The target was a bacterial protein containing an SCP2 domain, a fold often associated with lipid binding. Its site spanned helices and adjoining loops, where aromatic side chains lay among charged and polar ones. All structures and binding changes described here were predicted by computation, and none was observed experimentally.

Target sequence: MVNRREFLKNLGLGTTAIVVPGCAVNGQKKGVVDSIIIISSKIKRQLLGEATDTFVELLLSGMELSFYVFKDDDYQEHLRDFEGRYFEGRYLFQTTDETVVASATFRKGRMHVHKSAIDKWDVKVTFQDSEALRDYLFSKDLDIIDSIAKNKVEVDGNLNYIYKFGFMANDLLGRLKLGIG

Starting design, a 68-residue minibinder: HKTESEIAHDKTWYAHVVFEMKRMDYKNTPKSDKKYELAKAKFLEAKRNLEAAKQRYKDVLAKEAAEQ

Computed backbone of the complex, before any changes:
Amino acid sequence: MVNRREFLKNLGLGTTAIVVPGCAVNGQKKGVVDSIIIISSKIKRQLLGEATDTFVELLLSGMELSFYVFKDDDYQEHLRDFEGRYFEGRYLFQTTDETVVASATFRKGRMHVHKSAIDKWDVKVTFQDSEALRDYLFSKDLDIIDSIAKNKVEVDGNLNYIYKFGFMANDLLGRLKLGIG
Amino acid sequence: HKTESEIAHDKTWYAHVVFEMKRMDYKNTPKSDKKYELAKAKFLEAKRNLEAAKQRYKDVLAKEAAEQ
Repeated sequence: MVNRREFLKNLGLGTTAIVVPGCAVNGQKKGVVDSIIIISSKIKRQLLGEATDTFVELLLSGMELSFYVFKDDDYQEHLRDFEGRYFEGRYLFQTTDETVVASATFRKGRMHVHKSAIDKWDVKVTFQDSEALRDYLFSKDLDIIDSIAKNKVEVDGNLNYIYKFGFMANDLLGRLKLGIG
Repeated sequence: HKTESEIAHDKTWYAHVVFEMKRMDYKNTPKSDKKYELAKAKFLEAKRNLEAAKQRYKDVLAKEAAEQ
């Protein structure tokens, strides 16, 4: 279990950096930090153990909240395209049998996450189960990537959007100190 | 069937994602690390590739506008 001190250390906000200007005792900002601590702990359990049907929702929800926590320019660039305009992308994630469905929409400098399908998407990621999706997004092992190419994860639509998503997800995990290893 | 401008746009998007990845790798590599010079070189290469892709995209858009 990650305590508050360890969580802040994982964010690069060690004991001496705990006092951040602009991180006033605003109830909503404190609530977001508490929420990302809870979600981070749940994501960590599924990275180290069995990934369950909630994995994609946890990842998307954690990413959505992360844009309120990590305000540095490098992280905020995930919300922009190559011309510096707000990124507009629509993602559908679902299992092959569609029993697990989640979507994310990037628009006007914000990420919005839903527990439902969207009719129009720029990229659709269909995965056999949550472990297949986790391995696709976060594996360092080429044999696992090759296994994904054997139809456990199918990507339809704009492949550049999934490359961008993969980079965002890996940046998030690095900042939360959740990398495997 | 993708148009020439759609192809150029997609290539620019790819170059942009690669640039962001290499920039982060370079920024996170200490100068004392033996991989520092390689990370810097990969970042500069990705930067050149992105700028070239942007220029090709602009050229394709200008070509299509002239054909209207």

The binder's first helix formed most of the starting interface. Its H9, T12 and H16, together with Y57 from the second helix, surrounded F82 in a target loop, with binder W13 alongside. Binder V17 met target Y163 and K164, binder E20, M21 and M24 lay against target F167, and binder R23 and K27 formed salt bridges with target D74. Each variant was made from, and compared with, the best design up to that point, called the baseline.

The first variant combined W to K at position 13 with H to S at position 16, and was expected to hurt binding. W13 had rested against target D81, F82, F87, N160, Y161 and K164, and H16 against F82. The variant could not be placed reliably on the target. Losing the broad tryptophan ring from this aromatic patch was a plausible cause, although the two edits were not separated.

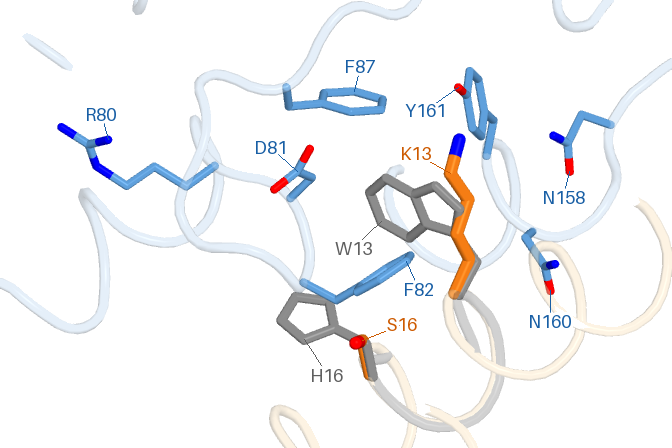
W to K at position 13 and H to S at position 16, overlaid on the baseline pose near target D81, F82, F87, N160 and Y161, with old side chains gray, new ones orange and target residues blue. In every panel, a dashed line is a polar contact in that particular model; a bond that most other predictions lack is treated as absent in the text.

Pairing D to N at position 10 with T to I at position 12 was also expected to hurt. D10 had made a backbone hydrogen bond with target N160, and T12 had touched target F82. No dependable binding mode emerged, so the new contacts could not be assessed.

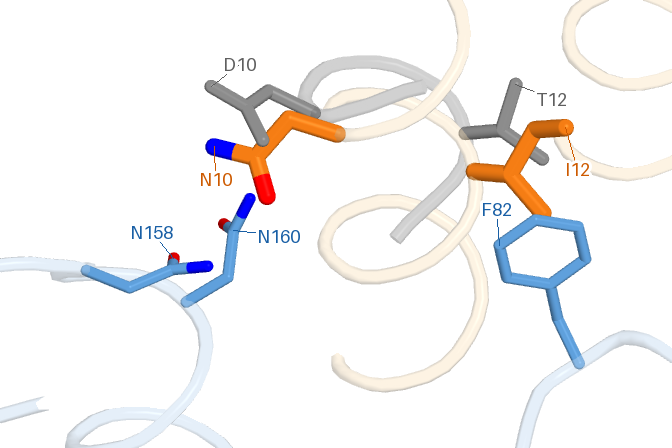
D to N at position 10 and T to I at position 12, overlaid on the baseline pose near target F82, N158 and N160.

On its own, D to N at position 10 was expected to make little difference. N10 kept the backbone hydrogen bond with target N160 and added a hydrogen bond to target N158. This suggested that the previous setback came from the bulkier isoleucine at position 12, alone or in combination. The baseline kept D10.

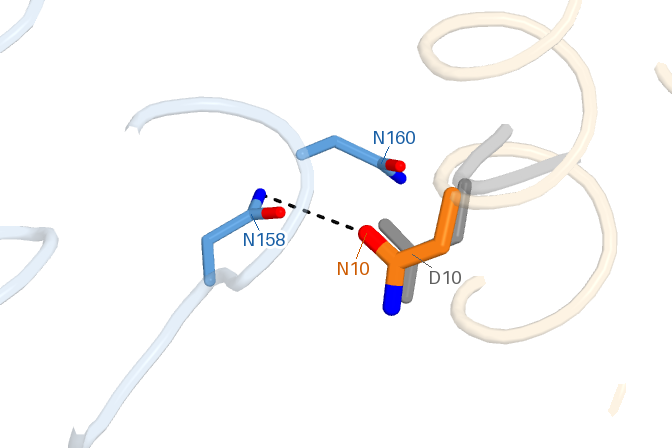
D to N at position 10, with target N158 and N160.

In the second helix, K to A at position 54 was expected to hurt. K54 had only grazed target F82, yet the alanine variant had no reliable placement. So slight a contact did not explain the result.

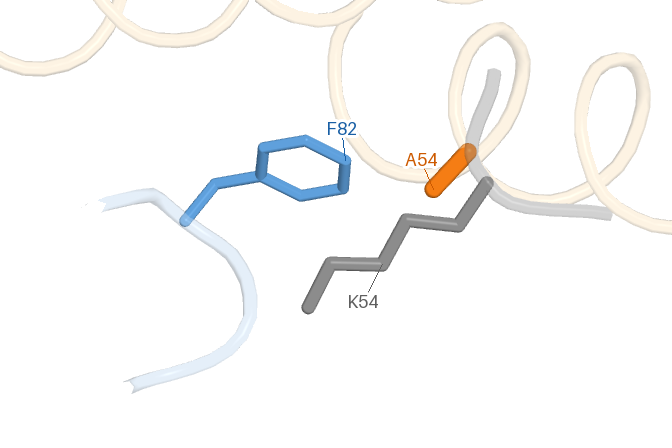
K to A at position 54, with target F82.

The edit K to V at position 27 was expected to hurt as well, and left the binding mode uncertain. K27 had formed a salt bridge with target D74. A short, uncharged valine cannot make that pairing, which may have helped secure this end of the helix.

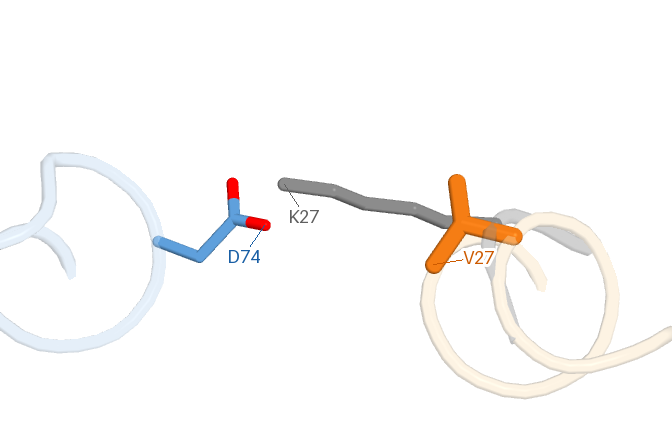
K to V at position 27, with target D74.

M to Y at position 21 was expected to help greatly. Like the methionine, Y21 lay against target F167, but it also formed a hydrogen bond to that residue's backbone. The binder shifted, bringing its M24 against target D171 and breaking the salt bridge between its R23 and target D74. Tyrosine probably suited the spot because it offered both a ring for packing and a hydroxyl at its tip. This variant became the baseline.

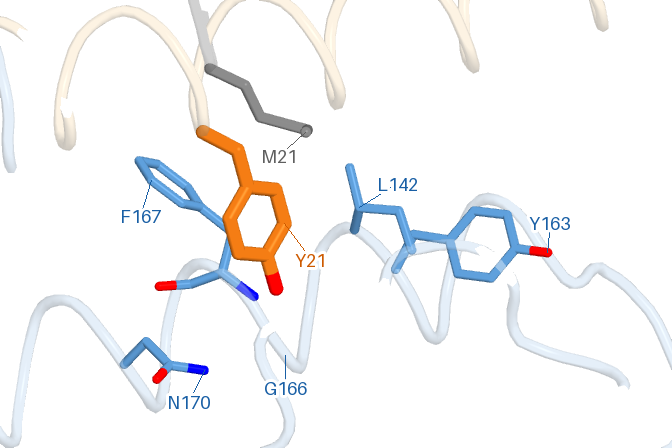
M to Y at position 21, with target L142, Y163, G166, F167 and N170.

The next edit, Y to H at position 21, was expected to hurt substantially. H21 still touched target F167 but lost the backbone hydrogen bond, and the return of the salt bridge from binder R23 to target D74 did not compensate. A ring alone seemed insufficient, perhaps because histidine lacked tyrosine's reach. Y21 was retained.

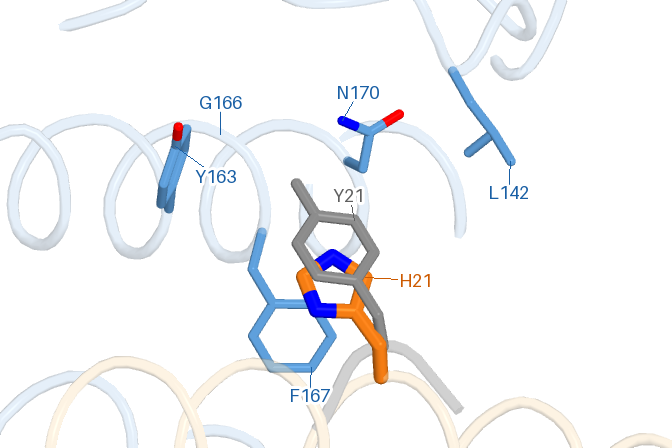
Y to H at position 21, with target L142, Y163, G166, F167 and N170.

Together, H to I at position 9 and M to Y at position 24 were expected neither to help nor to hurt appreciably. I9 lay on target F82 as H9 had, while Y24 kept the contact with target F167 and exchanged target D171 for target V20. Binder K54 gained a hydrogen bond to the F82 backbone, but binder Y14 left target Y163. Gains and losses may have offset one another, and neither edit was kept.

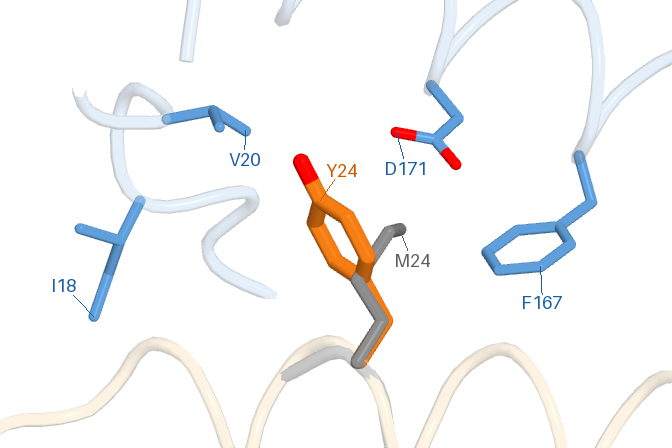
M to Y at position 24, with the earlier binder overlaid on the new pose near target I18, V20, F167 and D171.

H to E at position 16 was expected to help. Both side chains rested on target F82, and the contact changes came elsewhere as the binder moved. Binder D10 gained a hydrogen bond to target N158, Y14 reached target L142, and Y21 reached target K140, while W13 lost target D81 and M24 lost target D171. The benefit may have come from this repositioning, or from a negative charge in the vicinity of target K164, although no salt bridge appeared there. E16 joined Y21 in the baseline.

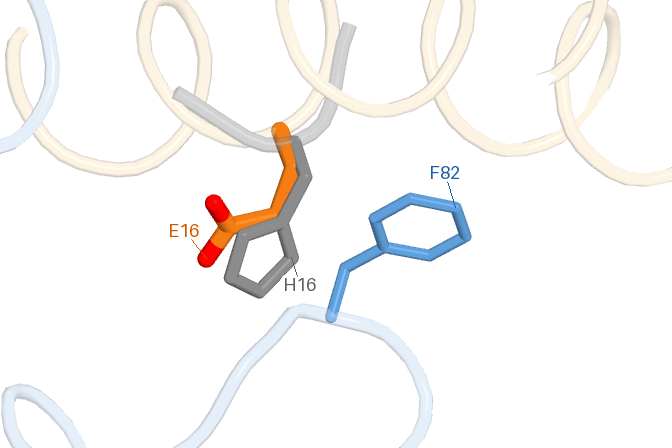
H to E at position 16, with target F82.

A variant carrying Y to D at position 21 and M to Q at position 24 was expected to hurt severely, and it found no convincing position on the target. In the baseline, Y21 lay against target K140, L142 and F167 and hydrogen-bonded to the backbone of G166 and F167, while M24 also touched F167. Both edits put polar groups where nonpolar surface had been. The earlier histidine result made the loss of tyrosine a likely contributor, but the share of each edit was unknown.

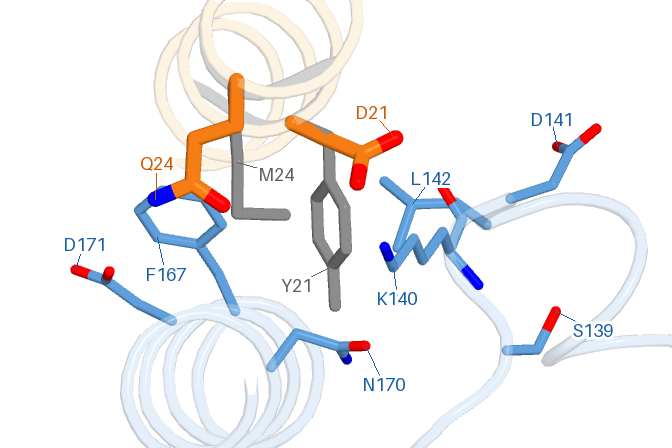
Y to D at position 21 and M to Q at position 24, overlaid on the baseline pose near target K140, L142, F167 and D171.

T to V at position 12 with V to A at position 17 was expected to hurt. The binder shifted, and position 12 left target F82, barely reaching target L142. A17 kept valine's contacts with target Y163 and K164 and also met F82. However, binder W13 lost F82, Y14 lost L142, and Y21 lost its hydrogen bond to the target G166 backbone. Either edit could have unsettled the helix's fit, and both were dropped.

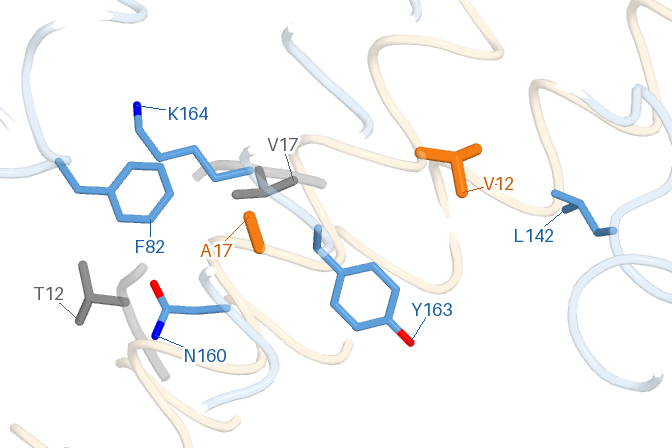
T to V at position 12 and V to A at position 17, with target F82, L142, N160, Y163 and K164.

V to P at position 17 was expected to hurt badly. V17 had sat against target Y163 and K164, whereas the proline variant had no credible binding mode. Proline lacks the backbone amide hydrogen that a helix needs, so it probably distorted the middle of the binding helix.

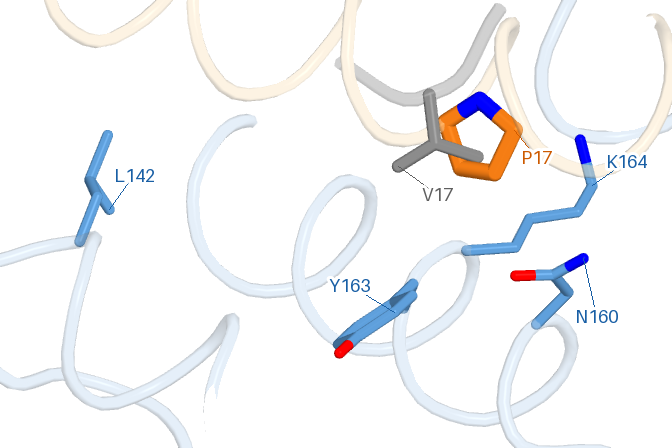
V to P at position 17, with target L142, N160, Y163 and K164.

The charge reversal E to R at position 16 was expected to hurt considerably. R16 kept the contact with target F82 and added hydrogen bonds to the backbone of target E77, R80 and D81, but it brought a positive charge close to target K164. Binder W13 regained D81, and D10 lost its hydrogen bond to target N158. Repulsion may have outweighed the new bonds, consistent with glutamate faring better than histidine, and arginine worse than glutamate. E16 stayed.

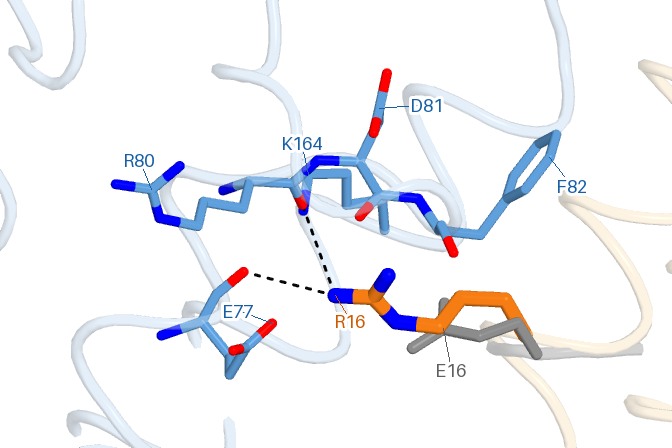
E to R at position 16, with target E77, R80, D81, F82 and K164.

Essentially no change was expected from R to K at position 23. R23 only brushed target D74 in this baseline, and K23 made no persistent contact, so there was apparently little to lose. The arginine remained.

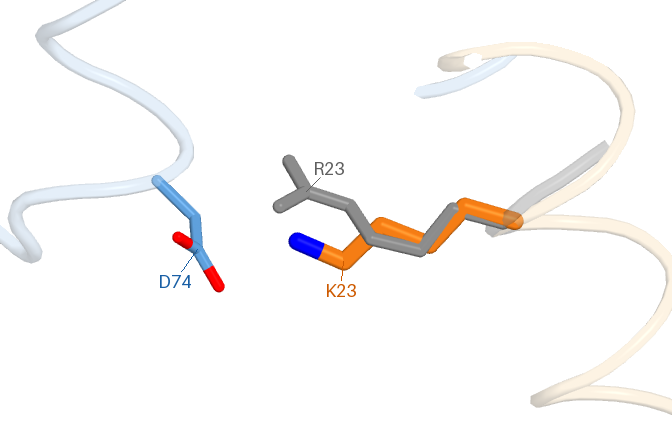
R to K at position 23, with target D74.

Combining Y to F at position 14 with M to E at position 24 was expected to hurt. F14 stayed on target Y163 but lost target L142, E24 touched target F167 as methionine had, and binder Y21 lost its hydrogen bond to the target G166 backbone. The missing hydroxyl or the new charge beside F167 could have been responsible, and neither edit was adopted.

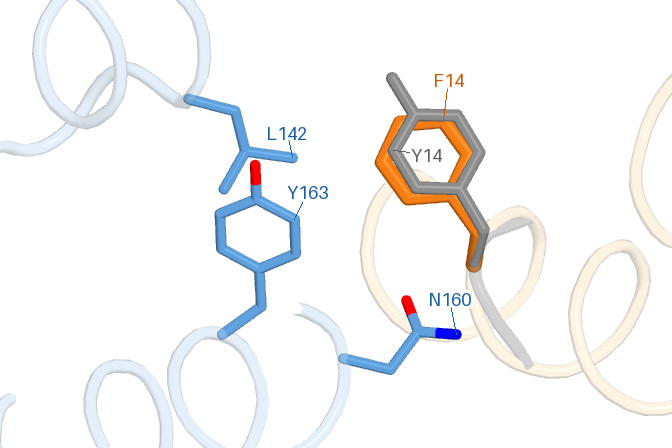
Y to F at position 14, with the earlier binder overlaid on the new pose near target L142, N160 and Y163.

H to Y at position 9 together with E to L at position 20 was expected to help. Y9 preserved the packing on target F82 and added a hydrogen bond to target D81. L20 lay on target F167 as the glutamate had, now offering a nonpolar side chain to the ring. Both changes made chemical sense, but neither could be credited alone, and both were kept.

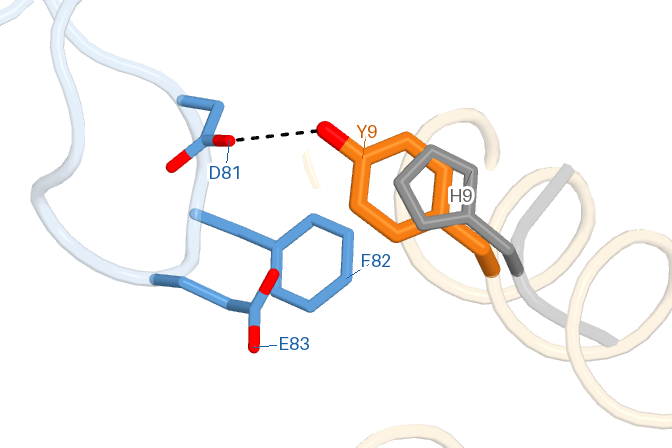
H to Y at position 9, with target D81, F82 and E83.

This last variant was the best overall. It differed from the start by Y9, E16, L20 and Y21, had a confidently modelled interface, and was predicted to bind far better.

Final design: HKTESEIAYDKTWYAEVVFLYKRMDYKNTPKSDKKYELAKAKFLEAKRNLEAAKQRYKDVLAKEAAEQ

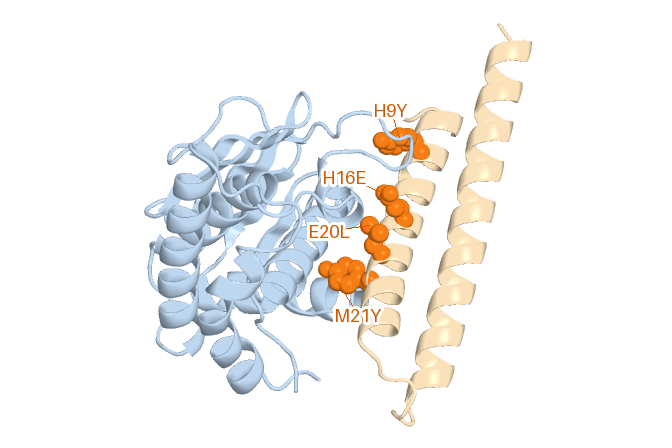
The final complex, with the target pale blue, the binder pale orange and side chains that differ from the start shown as orange spheres.

Overall, the predictions favored an unbroken helix spanning the target's F82 and F167. At binder position 21 they most clearly favored tyrosine, which packed on F167 and hydrogen-bonded to the target backbone, with nonpolar L20 and M24 beside it. Around F82, the best design used binder W13, T12, Y57 and Y9, and at position 16 glutamate was preferred. Binder Y14 and V17 covered target Y163, while position 10 accepted aspartate or asparagine near target N158 and N160. Positively charged K27 paired with target D74; R23 reached D74 and E77 in the final model, but had earlier tolerated lysine.

The predictions disfavored proline at binder position 17, arginine at 16, histidine at 21, valine at 27 and, for unclear reasons, alanine at 54. Replacing W13, making position 12 more hydrophobic and making position 24 polar also fared poorly, though only in paired edits. Added hydrogen bonds did not guarantee a predicted gain, particularly when they came with a positive charge near target K164.